# Notebook: a three-helix minibinder on a BrnT family toxin

## The site

The surface chosen on this bacterial BrnT family toxin poses a mixed problem. Greasy side chains lie beside acidic ones, and stretches of backbone offer hydrogen bonds that only a well-placed polar group can use. A binder has to cover the first, answer the charge of the second and reach the third, all from a few helical turns.

Target sequence: MDFEWDEKKELANKKKHGVSFLEASEVFADELSSCVRDPDHSDEEERFLLFGASLKGNFLVVSFTERLETIRIISARPMTRLERNTYEQ

Starting binder, 91 residues: MSRREKLLRLLEKMYRRVKRLKAMTGVLSKVDPESSERFKRELDSITSKYAKKLLEAPEEELERVYEEADRELRELERRIKERYDEVTRAQ

Predicted complex (target, then binder):
């Protein structure tokens, strides 16, 4: 499993949400994480949302696609209070 | 409580740990690709060794073999985490 991302998108995401894509990648090591598929089709890659905790203990929502054995991180943000309540219950 | 059922349960537990470690090596690769590659090779070696040992072990040995695998995987996890903390803190 390898990670990639667009550096310009990471900088914008960090400015907007305060979350680096390195920290977002840590969520993939969370055994308790949940993945939701966004099934939209045509020739586009499937998109997913990963709900979980970083190694720092921050609860994040990570948007990504997968190509072969590589995860491409699109965006990441903190969970809202409602999302965290749903995730924990 | 068949040998087959016990074996499948223990393999599932082991591969769940292996999946976590693969993710952790992927994370490390972003900041230390050389160390990550070495850890990936160690993980593959441990996984192959213990998958074979579990498949071949008699029922009364399955839990002991699994605990050996779990110990090695937890030690590897500790080393990966330690290296990651080193490289991200030494910035």
């Amino acid at each position: 499993m390898d990670f990639e991302w667009d550096e310009k998108k990471e900088l914008a995401n960090k400015k907007k949400h305060g979350v680096s894509f390195l920290e977002a990648s840590e969520v993939f090591a969370d055994e308790l994480s949940s993945c939701v598929r966004d099934p939209d089709h045509s020739d586009e890659e499937e998109r997913f949302l990963l709900f979980g905790a970083s190694l720092k203990g921050n609860f994040l929502v990570v948007s990504f696609t997968e190509r072969l054995e590589t995860i491409r991180i699109i965006s990441a943000r903190p969970m809202t209070r409602l999302e965290r309540n749903t995730y924990e219950q | 409580m068949s040998r087959r059922e016990k074996l499948l349960r223990l393999l599932e537990k082991m591969y769940r740990r292996v999946k976590r470690l693969k993710a952790m090596t992927g994370v490390l690769s972003k900041v230390d690709p050389e160390s990550s590659e070495r850890f990936k090779r160690e993980l593959d070696s441990i996984t192959s060794k213990y998958a074979k040992k579990l498949l071949e072990a008699p029922e009364e040995e399955l839990e002991r073999v699994y605990e050996e695998a779990d110990r090695e995987l937890r030690e590897l996890e500790r080393r990966i985490k330690e290296r990651y903390d080193e490289v991200t803190r030494a910035q």

The structures here are modelled, and each verdict on binding is likewise a calculation, drawn from how a structure prediction model rated the interface; nothing was measured at the bench.

In the starting model, the binder's helix 1 does most of the work. Its A23 sits against the target's M1, F28 and A29, V27 against F3, S25 and E26, and V31 against L22. The side chains of R20 and K30 hydrogen-bond to the target's backbone at A29 and F3. From helix 2, K40 forms a salt bridge with the target's D2. From helix 3, Y84 covers the target's L22, E26 and L55 and hydrogen-bonds to E26.

## The middle of helix 1 and the L55 edge

The first design combined V27→I in helix 1, E37→K in helix 2 and K81→L in helix 3. It was more likely to bind than the parent, by the model, and became the new parent. I27 kept V27's contacts with the target's F3, S25 and E26, while L81 came lightly against the target's L55, where K81 had touched nothing. Residue 37 faced no target residue before or after. Extra greasy surface may have helped, but the three mutations were not separated.

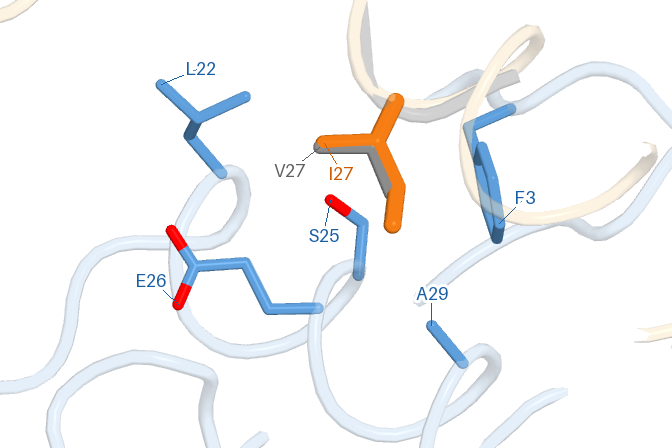
Close-up of V27→I on the binder, old side chain gray and new one orange, with the target's F3, L22, S25, E26 and A29 in blue. The close-ups each come from a single predicted structure, whose polar contacts are dashed; the text follows the consensus of the predictions, so the two can differ.

The next design carried R17→N, A23→I and I27→V in helix 1, with L81→S in helix 3. It was predicted to weaken binding greatly, so the parent stayed. I23 gained contact with the target's F3, and V27 held the same neighbors as I27. Against that, N17 and S81 lost their light touches on the target's E31 and L55, and R20 exchanged its backbone hydrogen bond at A29 for a salt bridge with E31. A bulkier residue 23 may have disturbed its surroundings, though four mutations share the result.

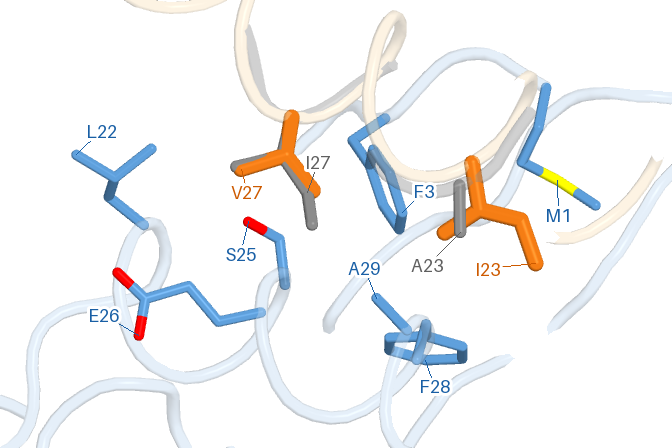
Close-up of A23→I and I27→V, with the target's M1, F3, L22, S25, E26, F28 and A29.

Y84→F, in helix 3, was tried alone. The model expected a weaker binder, and the parent was kept. Y84 had hydrogen-bonded to the target's E26 and lain against E26 and L55; F84 rested on L22 and L55 instead. The ring survived but the hydroxyl did not, so the lost hydrogen bond to an acidic residue is the likeliest reason.

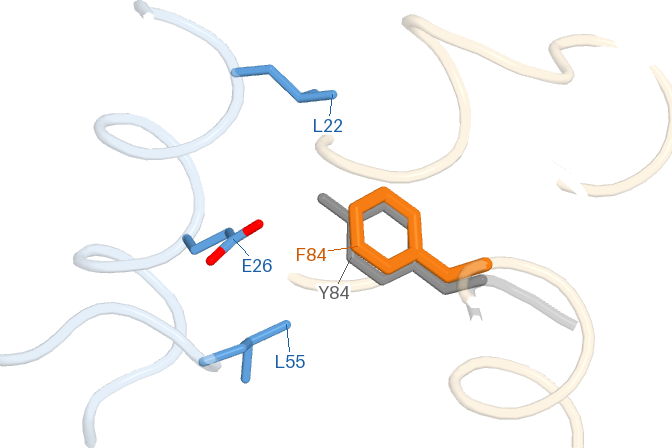
Close-up of Y84→F, with the target's L22, E26 and L55.

## From A29 to the F3 strand

M24→L, in helix 1, was also a single mutation. This design was more likely to bind, by the model, and replaced the parent. M24 had only grazed the target's A29, whereas L24 sat firmly against it. A compact, branched greasy side chain probably suits this small neighbor better than a long, flexible one.

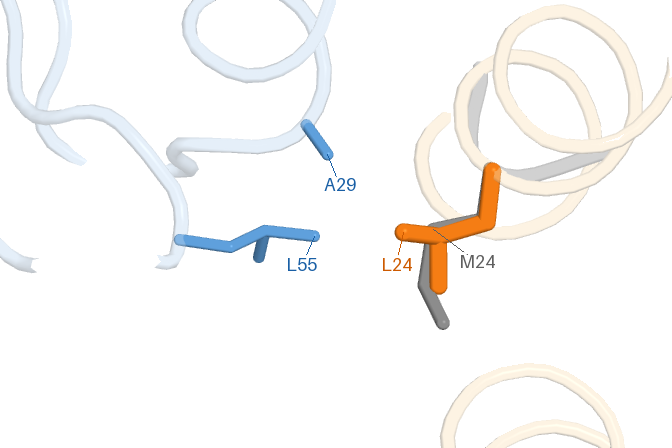
Close-up of M24→L, with the target's A29 and L55.

Then came R17→Y and K30→A in helix 1 with L81→F in helix 3. Binding was predicted to be far weaker, and the parent stood. K30 had hydrogen-bonded to the target's F3 backbone and covered F3, W5 and L22; A30 was left with faint contact to W5 and L22. Y17 still brushed E31 and F81 still met L55, but A23 lost its contact with M1. The shortened residue 30 is the clearest loss, since alanine cannot make that hydrogen bond, yet the other two mutations remain possible contributors.

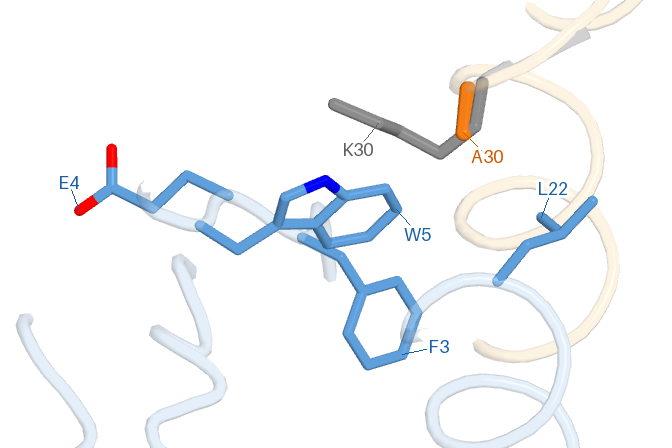
Close-up of K30→A, with the target's F3, E4, W5 and L22.

Another design joined R20→M, G26→V and I27→Q in helix 1 to T88→Y in helix 3. It was much less likely to bind, by the model, and was not carried forward. In the parent, R20 held the target's A29 backbone and lay along E31, G26 skirted M1 and F3, I27 covered F3, S25 and E26, and T88 skimmed L22. The model did not settle on a trustworthy placement for the variant, so its new contacts cannot be read. Putting a polar glutamine where isoleucine met F3 is one plausible fault among four changes.

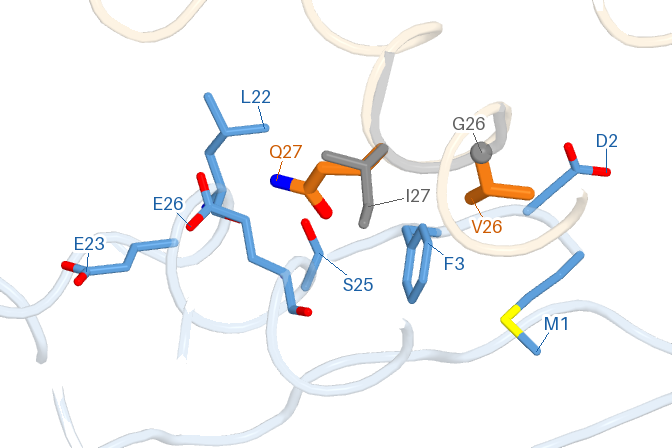
Close-up of I27→Q and G26→V, the variant laid onto the earlier design's pose, with the target's M1, D2, F3, L22, E23, S25 and E26.

R16→S, I27→F and K30→R in helix 1 were combined with T88→M in helix 3. Predicted binding was essentially unchanged, and the parent was retained. F27 kept the contacts of I27 and added the target's L55. R30 kept the hydrogen bond to the F3 backbone and gained a salt bridge with E7, but no longer covered F3. M88 settled on L22 while V31 came away from it, and R17 formed a salt bridge with E31 as S16 lost touch with it. Gains and losses may simply have balanced.

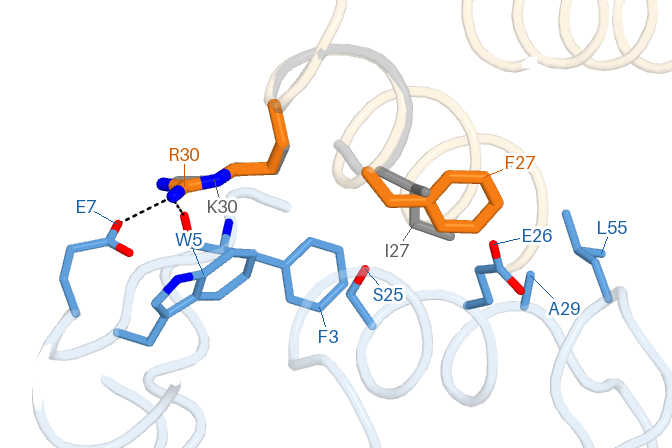
Close-up of I27→F and K30→R, with the target's F3, W5, E7, S25, E26, A29 and L55.

## The M1 end of helix 1

R17→H, A23→V and L24→Q all fell in helix 1. This was expected to be a much weaker binder, and the parent remained. V23 kept A23's contacts and added the target's F3, but Q24 only skimmed A29, which L24 had covered. H17 lost touch with E31, R20 gave up its hydrogen bond at A29 for a salt bridge with E31, and K30 drew off L22. Polar glutamine in a greasy contact is a reasonable suspect, not a proven one.

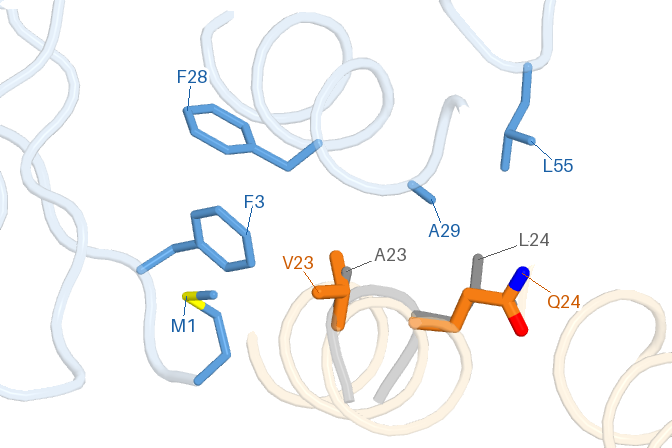
Close-up of A23→V and L24→Q, with the target's M1, F3, F28, A29 and L55.

K22→S in helix 1 was paired with L55→E in the binder's helix 2. The pair was predicted to strengthen binding and became the parent. K22 had only brushed the target's M1; the side chain of S22 hydrogen-bonded to M1's backbone. The binder's residue 55 touched no target residue in either form. The new hydrogen bond is the visible gain, though E55 could have helped in ways the contacts do not show.

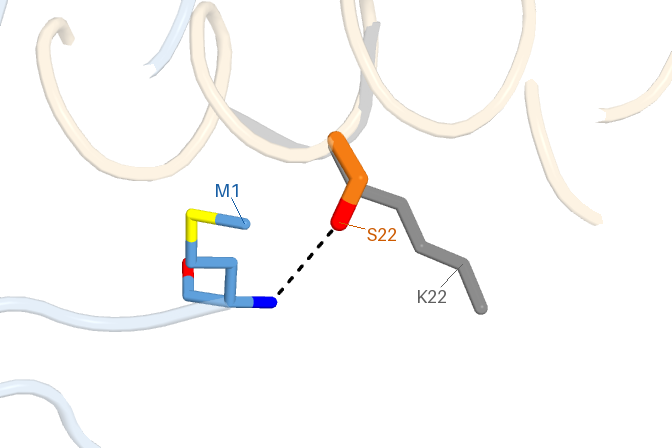
Close-up of K22→S, with the target's M1.

A23→I returned in helix 1, this time with L81→N in helix 3. The model rated this design less likely to bind, and the parent held. I23 again added the target's F3 to the contacts with M1, F28 and A29. Around it, however, R20 left E31, L24 left A29 and K30 left L22, while N81 lost its slight contact with L55. The larger side chain may have cost its neighbors their fit, but N81 clouds the reading.

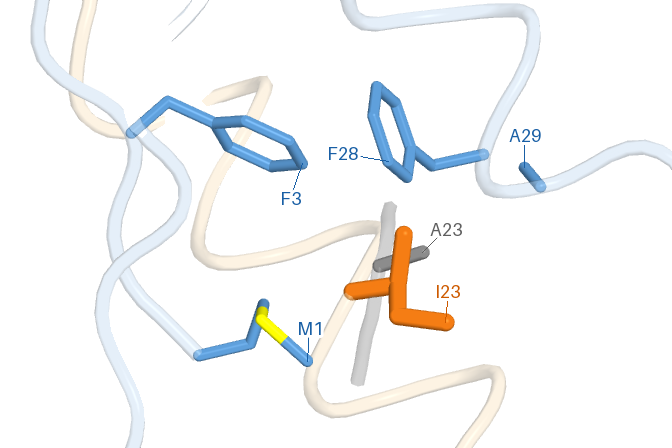
Close-up of A23→I, with the target's M1, F3, F28 and A29.

## L22, E26 and the helix 3 side

R16→L, R17→M and I27→R in helix 1 were joined by Y84→T in helix 3. Predicted binding dropped sharply, and the parent was kept. The two arginines had skirted the target's E31, I27 had covered F3, S25 and E26, and Y84 had supplied its ring and its hydrogen bond to E26. No reliable pose emerged for the variant. The design removed positive charge near an acid and aromatic surface near L22 and L55, either of which could have hurt.

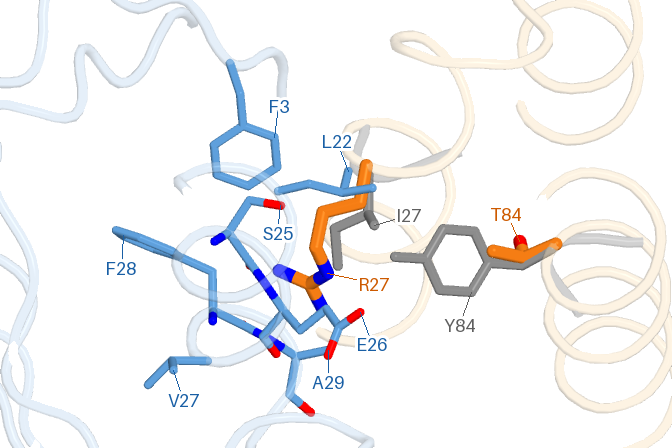
Close-up of I27→R and Y84→T, the variant laid onto the earlier design's pose, with the target's L22, F3, S25, E26, V27, F28 and A29.

R9→F, M14→F and V31→L in helix 1 came with T88→K in helix 3. The combination was more likely to bind, by the model, and was carried forward. L31 stayed on the target's L22, as V31 had, and K88 traded a light touch on L22 for one on E26, an oppositely charged partner. R16 now lay against E31 and K19 against M1. Residues 9 and 14 met no target residue before or after, so the contacts cannot say what they contributed.

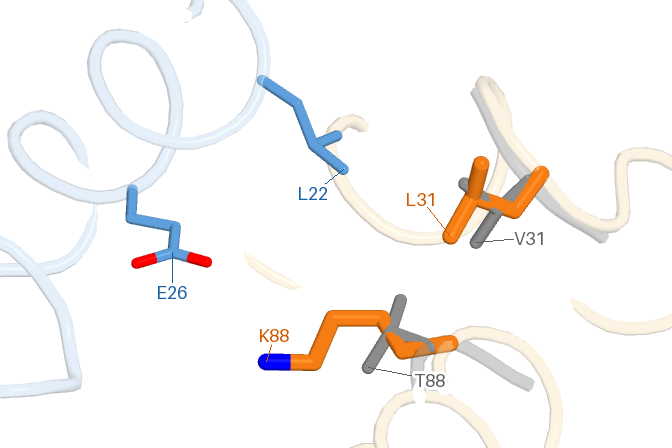
Close-up of V31→L and T88→K, with the target's L22 and E26.

The next set, S22→Q, K30→E and L31→H, lay wholly in helix 1. It was predicted to bind far less well, and the parent stayed. Q22 lost the hydrogen bond to the target's M1 backbone, and E30 lost both the one to F3's backbone and its contact with F3. H31 remained on L22, but Y84 came off L22 and E26. A negative charge at residue 30, beside a strand that contains the target's E4, is a likely part of the trouble.

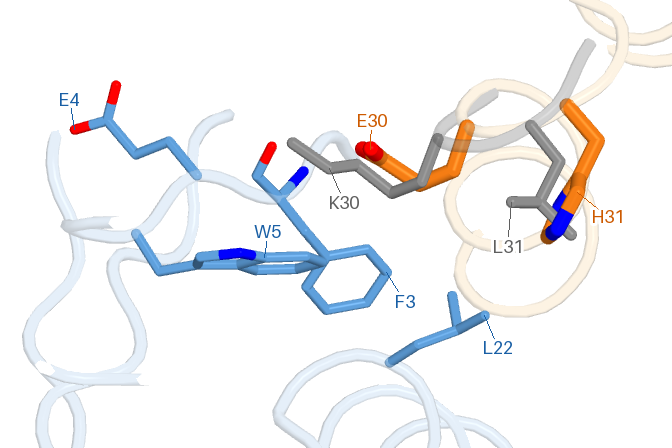
Close-up of K30→E and L31→H, with the target's F3, E4, W5 and L22.

L31→T in helix 1 was tested with K88→H in helix 3. The result was expected to be a weaker binder, leaving the parent in place. T31 no longer reached the target's L22, which L31 had covered; H88 moved onto L22, and Y84 lost its packing there and on E26. A smaller, more polar residue 31 probably gave up greasy contact that histidine did not replace.

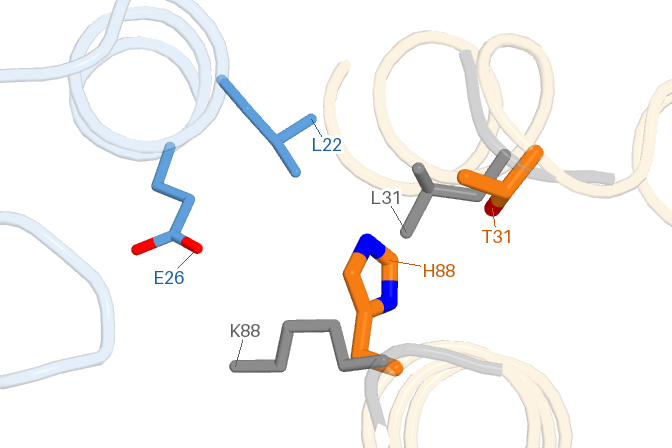
Close-up of K88→H and L31→T, with the target's L22 and E26.

I27→Y, in the middle of helix 1, stood alone. By the model it was much less likely to bind, and the parent was unchanged. Y27 kept I27's contacts with the target's F3, S25 and E26 and even added L55, but Y84 lost its packing on L22 and E26. The larger ring seems to have gained surface at the expense of a neighbor.

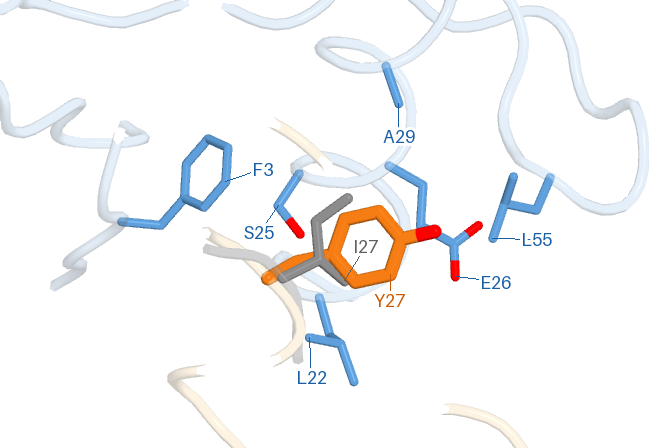
Close-up of I27→Y, with the target's F3, L22, S25, E26, A29 and L55.

## The E31 corner and the M1 end again

R20→E, S22→A and L31→M changed three helix 1 positions. Binding was predicted to weaken severely, and the parent was kept. R20 had hydrogen-bonded to the target's A29 backbone and lain along E31; E20 set a negative charge beside that same acid. R16 and R17 also lost their contacts with E31, A22 lost the hydrogen bond to M1's backbone, and M31 lost L22. Charge repulsion probably mattered, among several losses.

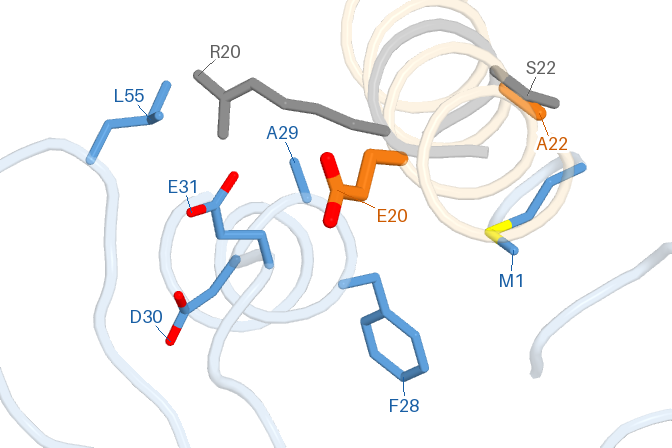
Close-up of R20→E and S22→A, with the target's M1, F28, A29, D30, E31 and L55.

K19→V, A23→K and I27→W were also all in helix 1. This design was far less likely to bind, by the model, and the parent stood. K19 had rested on the target's M1, A23 on M1, F28 and A29, and I27 on F3, S25 and E26. The variant's pose was too uncertain to interpret. A long charged lysine in place of small A23 is a plausible problem, with the bulky W27 another.

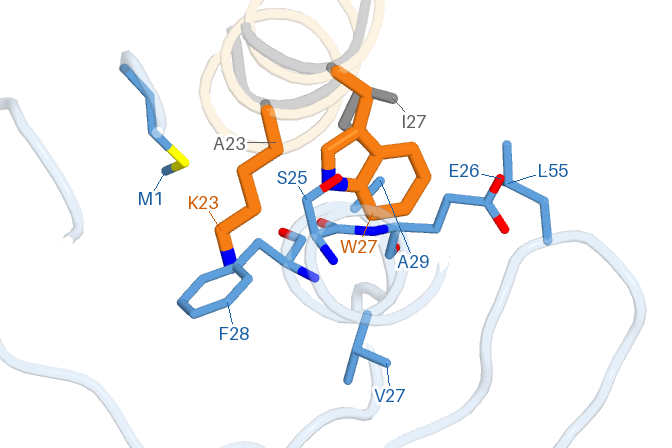
Close-up of A23→K and I27→W, the variant laid onto the earlier design's pose, with the target's M1, S25, E26, V27, F28, A29 and L55.

## The finished complex

The overall best was therefore the design that brought in F9, F14, L31 and K88, on top of the earlier I27, K37, L81, L24, S22 and E55. It is predicted to be a far stronger binder than the starting design, with a confidently modelled interface.

Final binder: MSRREKLLFLLEKFYRRVKRLSALTGILSKLDPESSKRFKRELDSITSKYAKKLEEAPEEELERVYEEADRELRELERRILERYDEVKRAQ

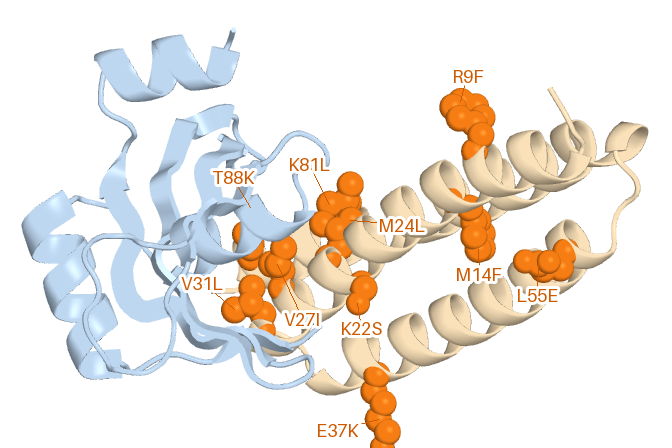
The whole final complex, target pale blue and binder pale orange, with the side chains that differ from the start as orange spheres.

## What this target wants from a binder

The predictions favor a greasy helix 1 with polar groups at chosen points. At residue 27, isoleucine suits the target's F3, S25 and E26; tyrosine alone was predicted to be much worse, phenylalanine came out even in a mixed design, and designs with glutamine, arginine or tryptophan fared badly. Leucine at 24 has the cleanest support, against A29. Leucine at 31 fits L22, and small alanine at 23 looks safest, although every replacement there came with other mutations.

Hydrogen bonds to the target's backbone deserve protection: R20 at A29, S22 at M1, and a long, positively charged residue at 30 for F3. Arginine at 30 kept that bond without a predicted gain. Positive charge also suits the acidic spots, with R16 and R17 near E31 and K40 at D2, though K40 was never varied. On helix 3, Y84 should keep both its ring and its hydroxyl, the latter for E26.

What to avoid is negative charge near E31 or the F3 strand, polar side chains in the greasy contacts, and added bulk that pushes neighbors away. Most of these warnings come from combined mutations, so they are best treated as leads for single-mutation tests.